The target was an HAD family hydrolase from Chloroflexota: MNIYFDCDYTLITWDGKLRPKVEDTFRKLKEDGHDIYVWSGVGIRWLEVRRHNLEQYVTDCFHKPLFDYERKMQEFGIDPRPDIIVDDYLEITRFFGGIRITPYVYEKLDDRDMDKVYQFISSVSSNQRPDFTLNS

The starting binder was a nanobody, numbered sequentially along its chain: QVQLVESGGGLVRTGGSLRLSCAASGSIDNINFMKWYRQAPGLQREWIATIFRSGNTIYASSVEGRFTGSRENEETVYLYLNNLEPEDTAVYYCEVIDVDDFKNYWGQGTQVTVSS

Predicted complex (target, then binder):
Amino acid sequence: MNIYFDCDYTLITWDGKLRPKVEDTFRKLKEDGHDIYVWSGVGIRWLEVRRHNLEQYVTDCFHKPLFDYERKMQEFGIDPRPDIIVDDYLEITRFFGGIRITPYVYEKLDDRDMDKVYQFISSVSSNQRPDFTLNS
Amino acid sequence: QVQLVESGGGLVRTGGSLRLSCAASGSIDNINFMKWYRQAPGLQREWIATIFRSGNTIYASSVEGRFTGSRENEETVYLYLNNLEPEDTAVYYCEVIDVDDFKNYWGQGTQVTVSS
Repeated sequence: MNIYFDCDYTLITWDGKLRPKVEDTFRKLKEDGHDIYVWSGVGIRWLEVRRHNLEQYVTDCFHKPLFDYERKMQEFGIDPRPDIIVDDYLEITRFFGGIRITPYVYEKLDDRDMDKVYQFISSVSSNQRPDFTLNS
Repeated sequence: QVQLVESGGGLVRTGGSLRLSCAASGSIDNINFMKWYRQAPGLQREWIATIFRSGNTIYASSVEGRFTGSRENEETVYLYLNNLEPEDTAVYYCEVIDVDDFKNYWGQGTQVTVSS
């Protein structure tokens, strides 16, 4: 599957600190045969990906559409199309399908929402159902 | 609340084809991708296909190449069952999970019976 992660407040805090379990989640998703993309309304975030030593897991980085999603996908040259997105913003999550995650604005070292993200993604092609909520 | 209704099941002979439908209604704003399952008598429920909002579809190996999923629109998906075998006899269900609260919704199922 093609899995797109938002950067700010999904993977990193306002000041660029990495959310707990991001590397572990990316590693397991790659082991499961998925492709991982990072996108952001700020721009193309390869510098943040490298800063956190995640580049071995990330297939590409894109500028994220904030409105007019289908036209902006073409304008920004975003390919492949997302199968699942992970984002703290509900509207884009509704549009593409995926998972709305609780925003990670300030460092919280006991945050485990990335483990729940992994469980949800694993359930897409299995008999198992997630039995938890990520945004409670 | 989301309601899901499956339809299109029936009795067919081996080698026959059917088209199943899953239609969502109610509070559909948070509908995610839709999944197809089946459950034969005395067996565990088996995942068979996932249809993404993009229209892309992934399949279980047991049905790949014979079944085709498609999306009509945001509320409705199809599953085309081709070259049916008696082993495909089951109740076919669709499922959707809400993108925000992860509540899952199931339809009542539609019976597919394949005779030799």

All structures here were computed, and every effect on binding is a prediction that no experiment has checked.

The first variant, D100E+F102L, altered the binder's CDR3. D100 had touched target L90, formed a salt bridge with R100 and hydrogen-bonded to N135, while binder F102 had rested against target I99, F120 and L134. The pair was predicted to boost binding, and this variant became the incumbent, the design on which further mutations were made. E100 kept target L90 but paired with R94 instead, perhaps through its longer reach, and L102 settled against target F132.

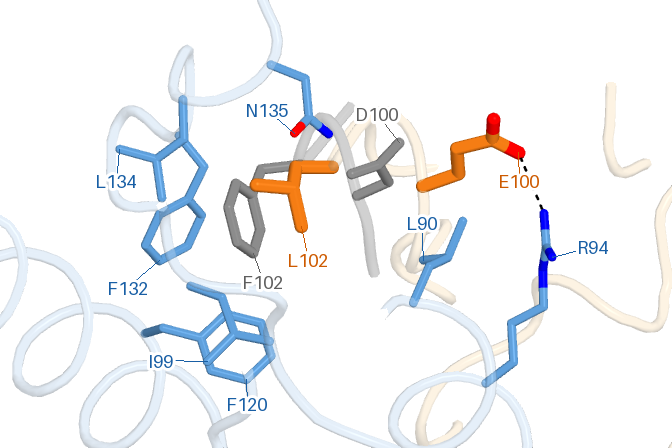
D100E+F102L near target L90, R94, F120 and F132, with old side chains gray, new ones orange and target residues blue. These views use one predicted model apiece and draw its polar contacts as dashes; only those that persist from model to model count as bonds in the text.

R53Y+I58G changed CDR2, where R53 had lain against target F96 and hydrogen-bonded to the backbone of R94 and F95, and I58 had grazed target V124 and S125. Predicted affinity was far lower. The binder could not be placed reliably, so there were no new contacts to explain why.

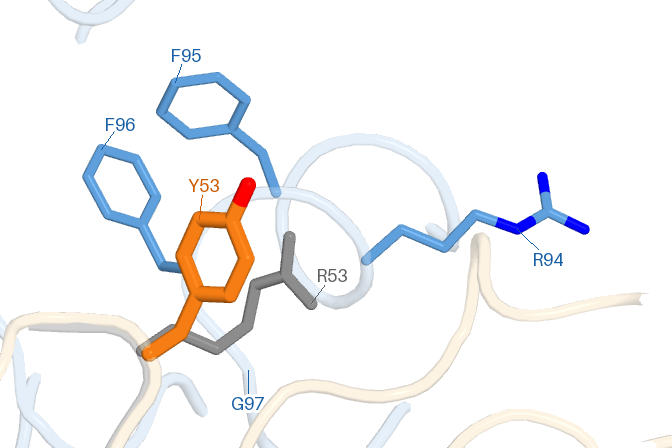
R53Y beside target R94, F95, F96 and G97.

N32L+E95D replaced a CDR1 asparagine that had touched target G97 and G98, hydrogen-bonding to the latter's backbone, and a CDR3 glutamate that had met target R129. This variant was predicted to bind far worse, with no dependable binding geometry. Leucine may have fitted poorly so close to the target's backbone, though E95D could also have contributed.

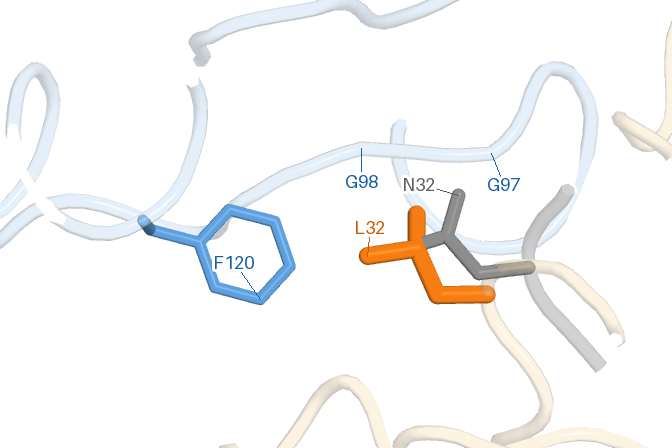
N32L beside target G97, G98 and F120.

N32L+I58L combined the same mutation against target G97 and G98 with a conservative swap at the light CDR2 contact with V124 and S125. It was predicted to be strongly deleterious, and the binder's placement was again uncertain. Suspicion fell on the shared N32L, although it was never tested alone.

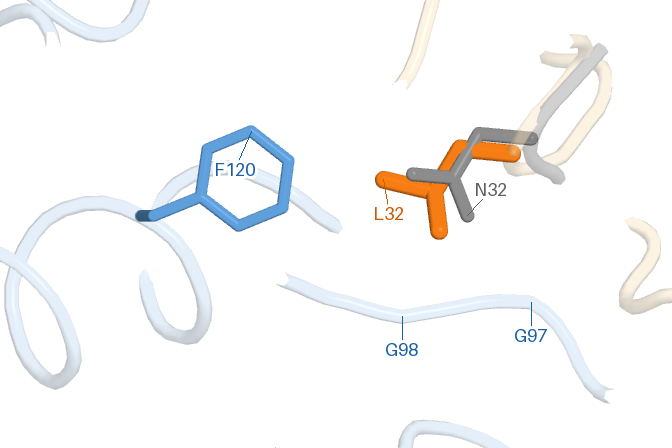
N32L, from N32L+I58L, with target G97, G98 and F120.

N32A+V99A shortened both the residue facing target G97 and G98 and a CDR3 valine that had touched target T93 and R94. Predicted affinity was higher, making this the new incumbent. A32 stayed against the glycines without the hydrogen bond, both alanines reached target F120, and binder D29 gained a salt bridge to target R94 as E100 lost its own. Smaller side chains probably let the loops sit closer.

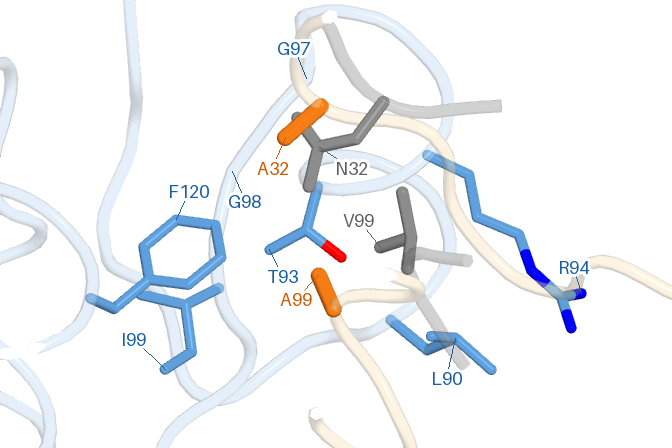
N32A+V99A among target T93, R94, G97, G98 and F120.

Next came K35T+A99W. In CDR1, K35 had touched target V124 and hydrogen-bonded to the backbone of S123 and S126, while A99 had contacted target F120. The pair was predicted to diminish binding. T35 bonded to target R129, and W99 spread across target I99, R100, K116 and F120. The broader contact apparently did not make up for losing lysine's backbone bonds or for accommodating a bulky ring.

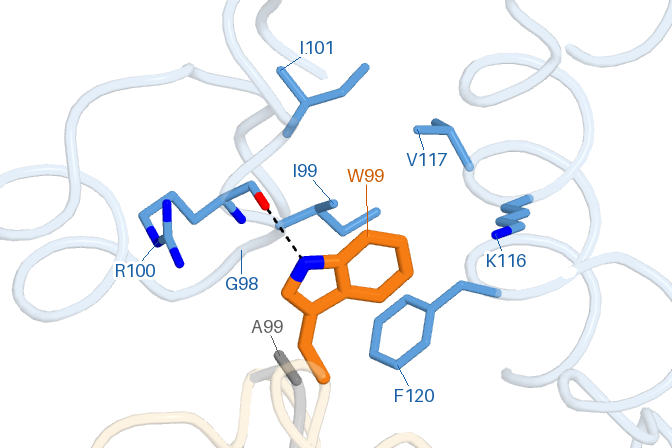
A99W with target I99, R100, K116 and F120.

I28T+D29E lay in CDR1, where I28 had made no lasting contact and D29 had held target R94 through a salt bridge and a backbone hydrogen bond. The variant was predicted to bind better and took over as incumbent. T28 remained free, E29 kept the salt bridge while lying against R94, and binder N30 regained a hydrogen bond to that arginine. Glutamate's extra length plausibly helped, though an indirect effect of T28 could not be excluded.

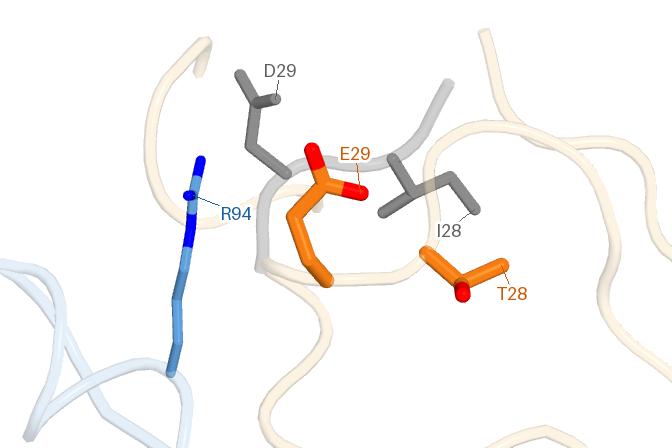
I28T+D29E with target R94.

E29D+F52Y restored the shorter acid opposite target R94 and added a hydroxyl to a CDR2 ring nestled among target M1, D83, I84 and V124. Predicted affinity fell sharply, and no trustworthy complex emerged. Since earlier incumbents had tolerated D29, F52Y was the likelier cause, perhaps because the site could not accommodate its hydroxyl.

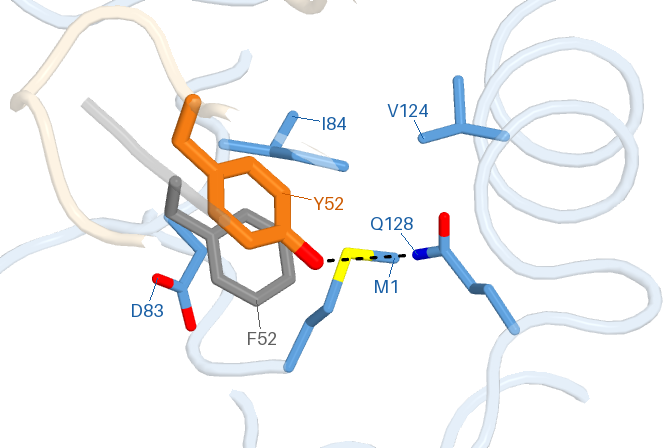
F52Y among target M1, D83, I84 and V124.

R53G+I58V trimmed CDR2 side chains that now touched target F96 and G97 (R53) and V124 (I58). The mutations were predicted to diminish binding greatly. The binder shifted, G53 only brushed target F95, F96 and G97, V58 grazed target Q128, and binder E29 and N30 let go of target R94. Glycine may have removed a support and loosened the loop.

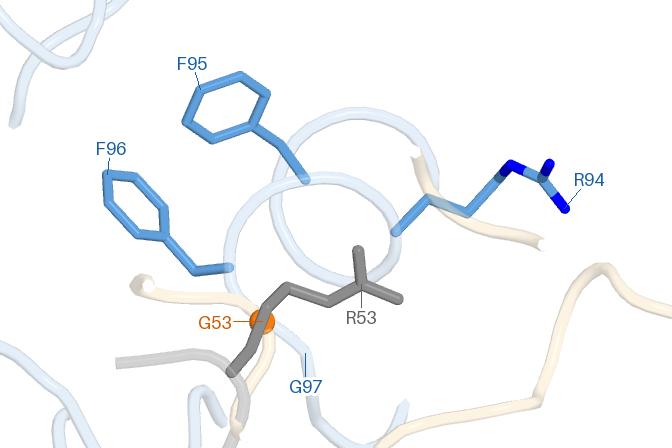
R53G beside target R94, F95, F96 and G97.

In N30W+I97K, the CDR1 asparagine had hydrogen-bonded to target R94, and the CDR3 isoleucine had leaned on target P130. This variant was predicted to bind much worse. W30 lay against target L90 and R94, K97 met target F120, and binder E29 lost its salt bridge. The large ring may have disturbed the polar contacts around R94, while lysine brought charge to a hydrophobic patch.

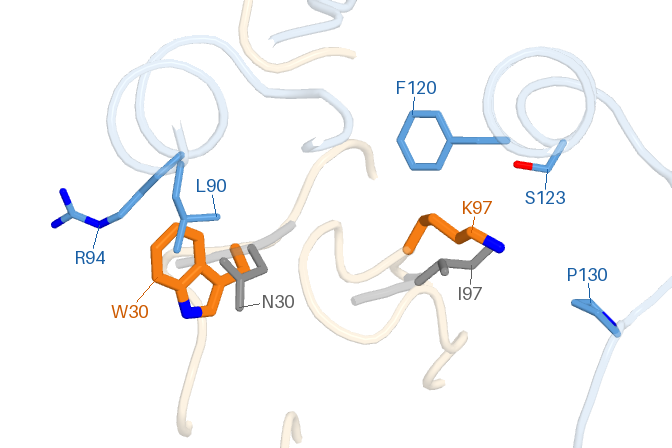
N30W+I97K with target L90, R94, F120 and P130.

T50R+F52Y altered CDR2, where T50 had touched target V124 and bonded to its backbone, and F52 had contacted target M1, D83, I84 and V124. Predicted affinity was much lower. The binder moved, and although R50 bonded to the backbone of target V124 and S125, Y52 lacked the I84 and V124 contacts. This fitted a preference for phenylalanine, though arginine's bulk could also have forced the shift.

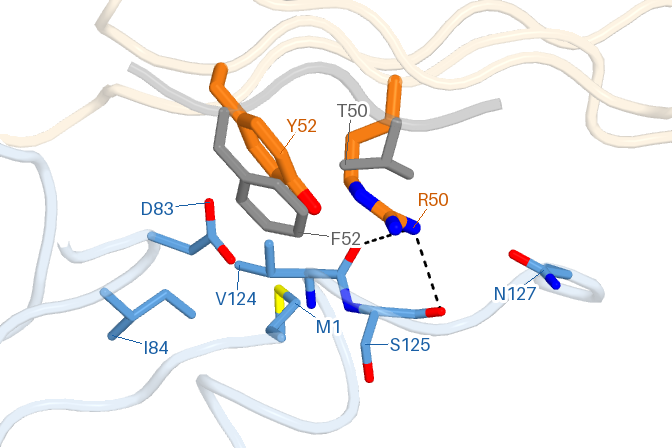
T50R+F52Y with target M1, D83, I84, V124 and S125.

R53I+L102N exchanged the arginine against target F96 and G97 and the CDR3 leucine against target K116 and F132. The combination was predicted to be highly deleterious. I53 kept the same neighbors, whereas N102 left its partners for target F120, and binder E29 lost its salt bridge. Giving up leucine's hydrophobic contact was one plausible cause.

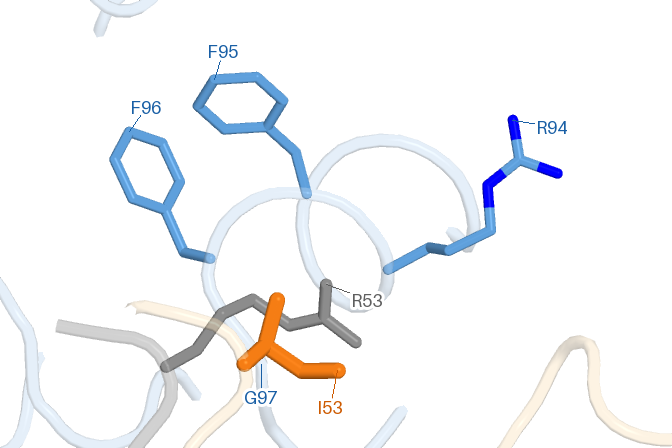
R53I beside target R94, F95, F96 and G97.

F33Y+R53E modified a CDR1 ring seated on target I84, F120 and V124 and reversed the charge beside target F96 and G97. The pair was predicted to be roughly neutral, so the incumbent stayed. Both residues kept their partners, and Y33 added a hydrogen bond to the backbone of target F120. Positive charge at binder position 53 therefore seemed dispensable, at least alongside Y33.

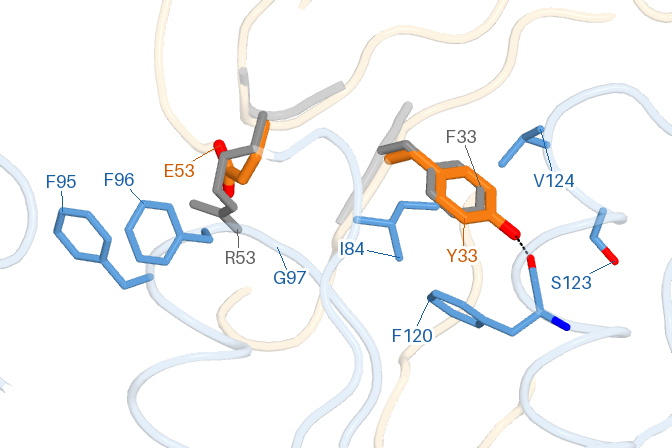
F33Y+R53E with target I84, F96, G97, F120 and V124.

F33L+E100Q replaced that same ring on target I84, F120 and V124, along with the CDR3 glutamate that now touched target L90 and formed a salt bridge with R100. Binding was predicted to be far weaker. L33 retained only target F120, and Q100 merely skimmed target L90. Reduced hydrophobic coverage and the missing charge could each have contributed.

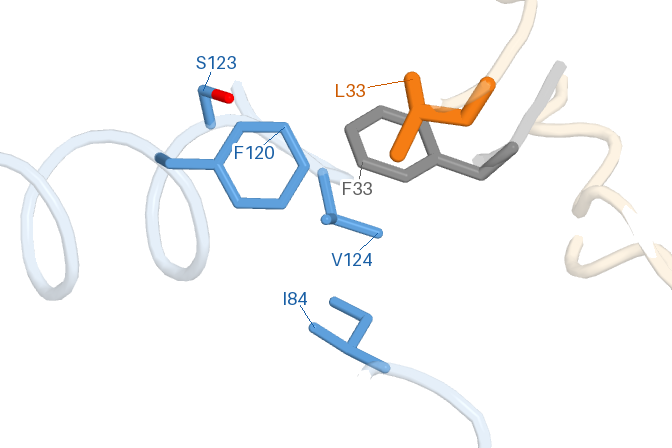
F33L with target I84, F120, S123 and V124.

F33L+T50E paired the same ring replacement with a mutation of the threonine bonded to the backbone of target V124. Predicted affinity dropped steeply. In a shifted complex, L33 kept only target V124, which E50 scarcely reached. A charged glutamate cannot donate a hydrogen bond as threonine does, which probably compounded the loss of the ring.

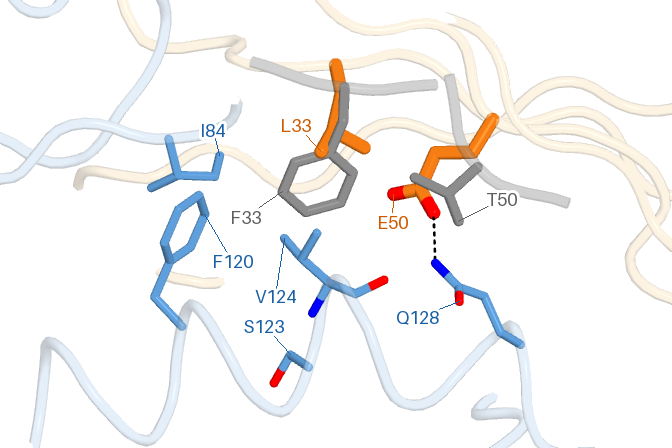
F33L+T50E with target I84, F120, V124 and Q128.

F33I+S54R put a branched side chain against target I84, F120 and V124 and replaced a CDR2 serine that had touched target R81 and hydrogen-bonded to D83. The variant was predicted to bind far worse. I33 lost target I84, while R54 formed a salt bridge with target D83 but approached the positively charged R81. Repulsion may have hurt, and every nonaromatic replacement of binder F33 had now lost I84.

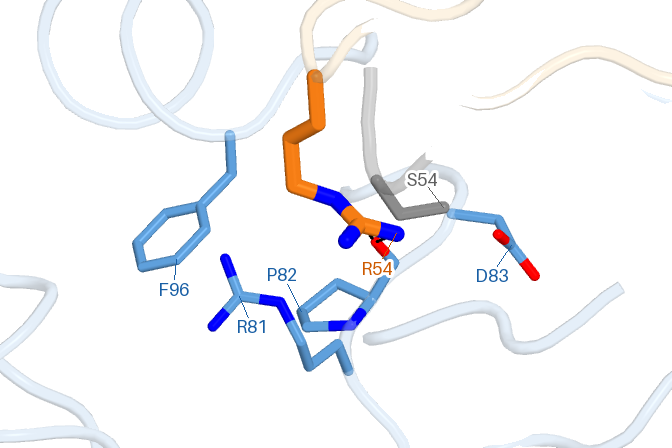
S54R with target R81, P82, D83 and F96.

A99S+N104S changed CDR3, where A99 had touched target F120 and N104 had hydrogen-bonded to target R129. Predicted affinity was essentially unchanged, and the incumbent was retained. S99 kept target F120, added I99 and bonded to the backbone of G98, while S104 hardly met target R129. The gain and loss may have canceled, or both may have been minor.

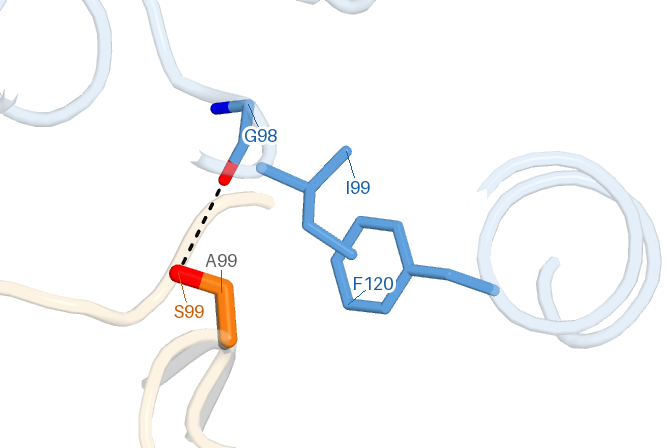
A99S with target G98, I99 and F120.

The best design overall carried I28T+D29E+N32A+V99A+D100E+F102L and was predicted to bind far better than the starting nanobody, with a confidently modeled interface. Its sequence was: QVQLVESGGGLVRTGGSLRLSCAASGSTENIAFMKWYRQAPGLQREWIATIFRSGNTIYASSVEGRFTGSRENEETVYLYLNNLEPEDTAVYYCEVIDAEDLKNYWGQGTQVTVSS

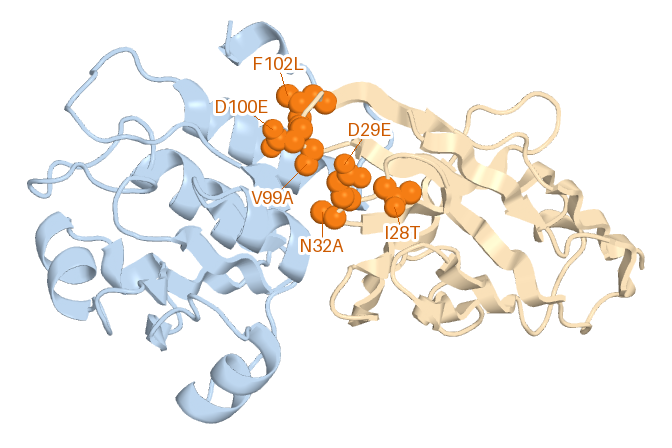
The final complex, with the target pale blue, the binder pale orange and side chains that differ from the start as orange spheres.

Because mutations came in pairs, preferences at single positions remained inferences. The predictions favored an aromatic center, with binder F33 (or tyrosine) on target I84, F120 and V124, and binder F52 beside target M1, D83 and I84. Around it, they favored hydrogen-bonding side chains: binder K35 and T50 for the target backbone from S123 to S126, and binder S54 for target D83. Binder positions 32 and 99 did best with small residues, 29 and 100 with glutamates facing target R94 and R100, and 102 with leucine against target F132, while 53 accepted a long polar side chain of either charge. The predictions argued against bulk at binder positions 30, 32 and 99, nonaromatic residues at 33, tyrosine at 52, and new charges at 50, 54 and 97.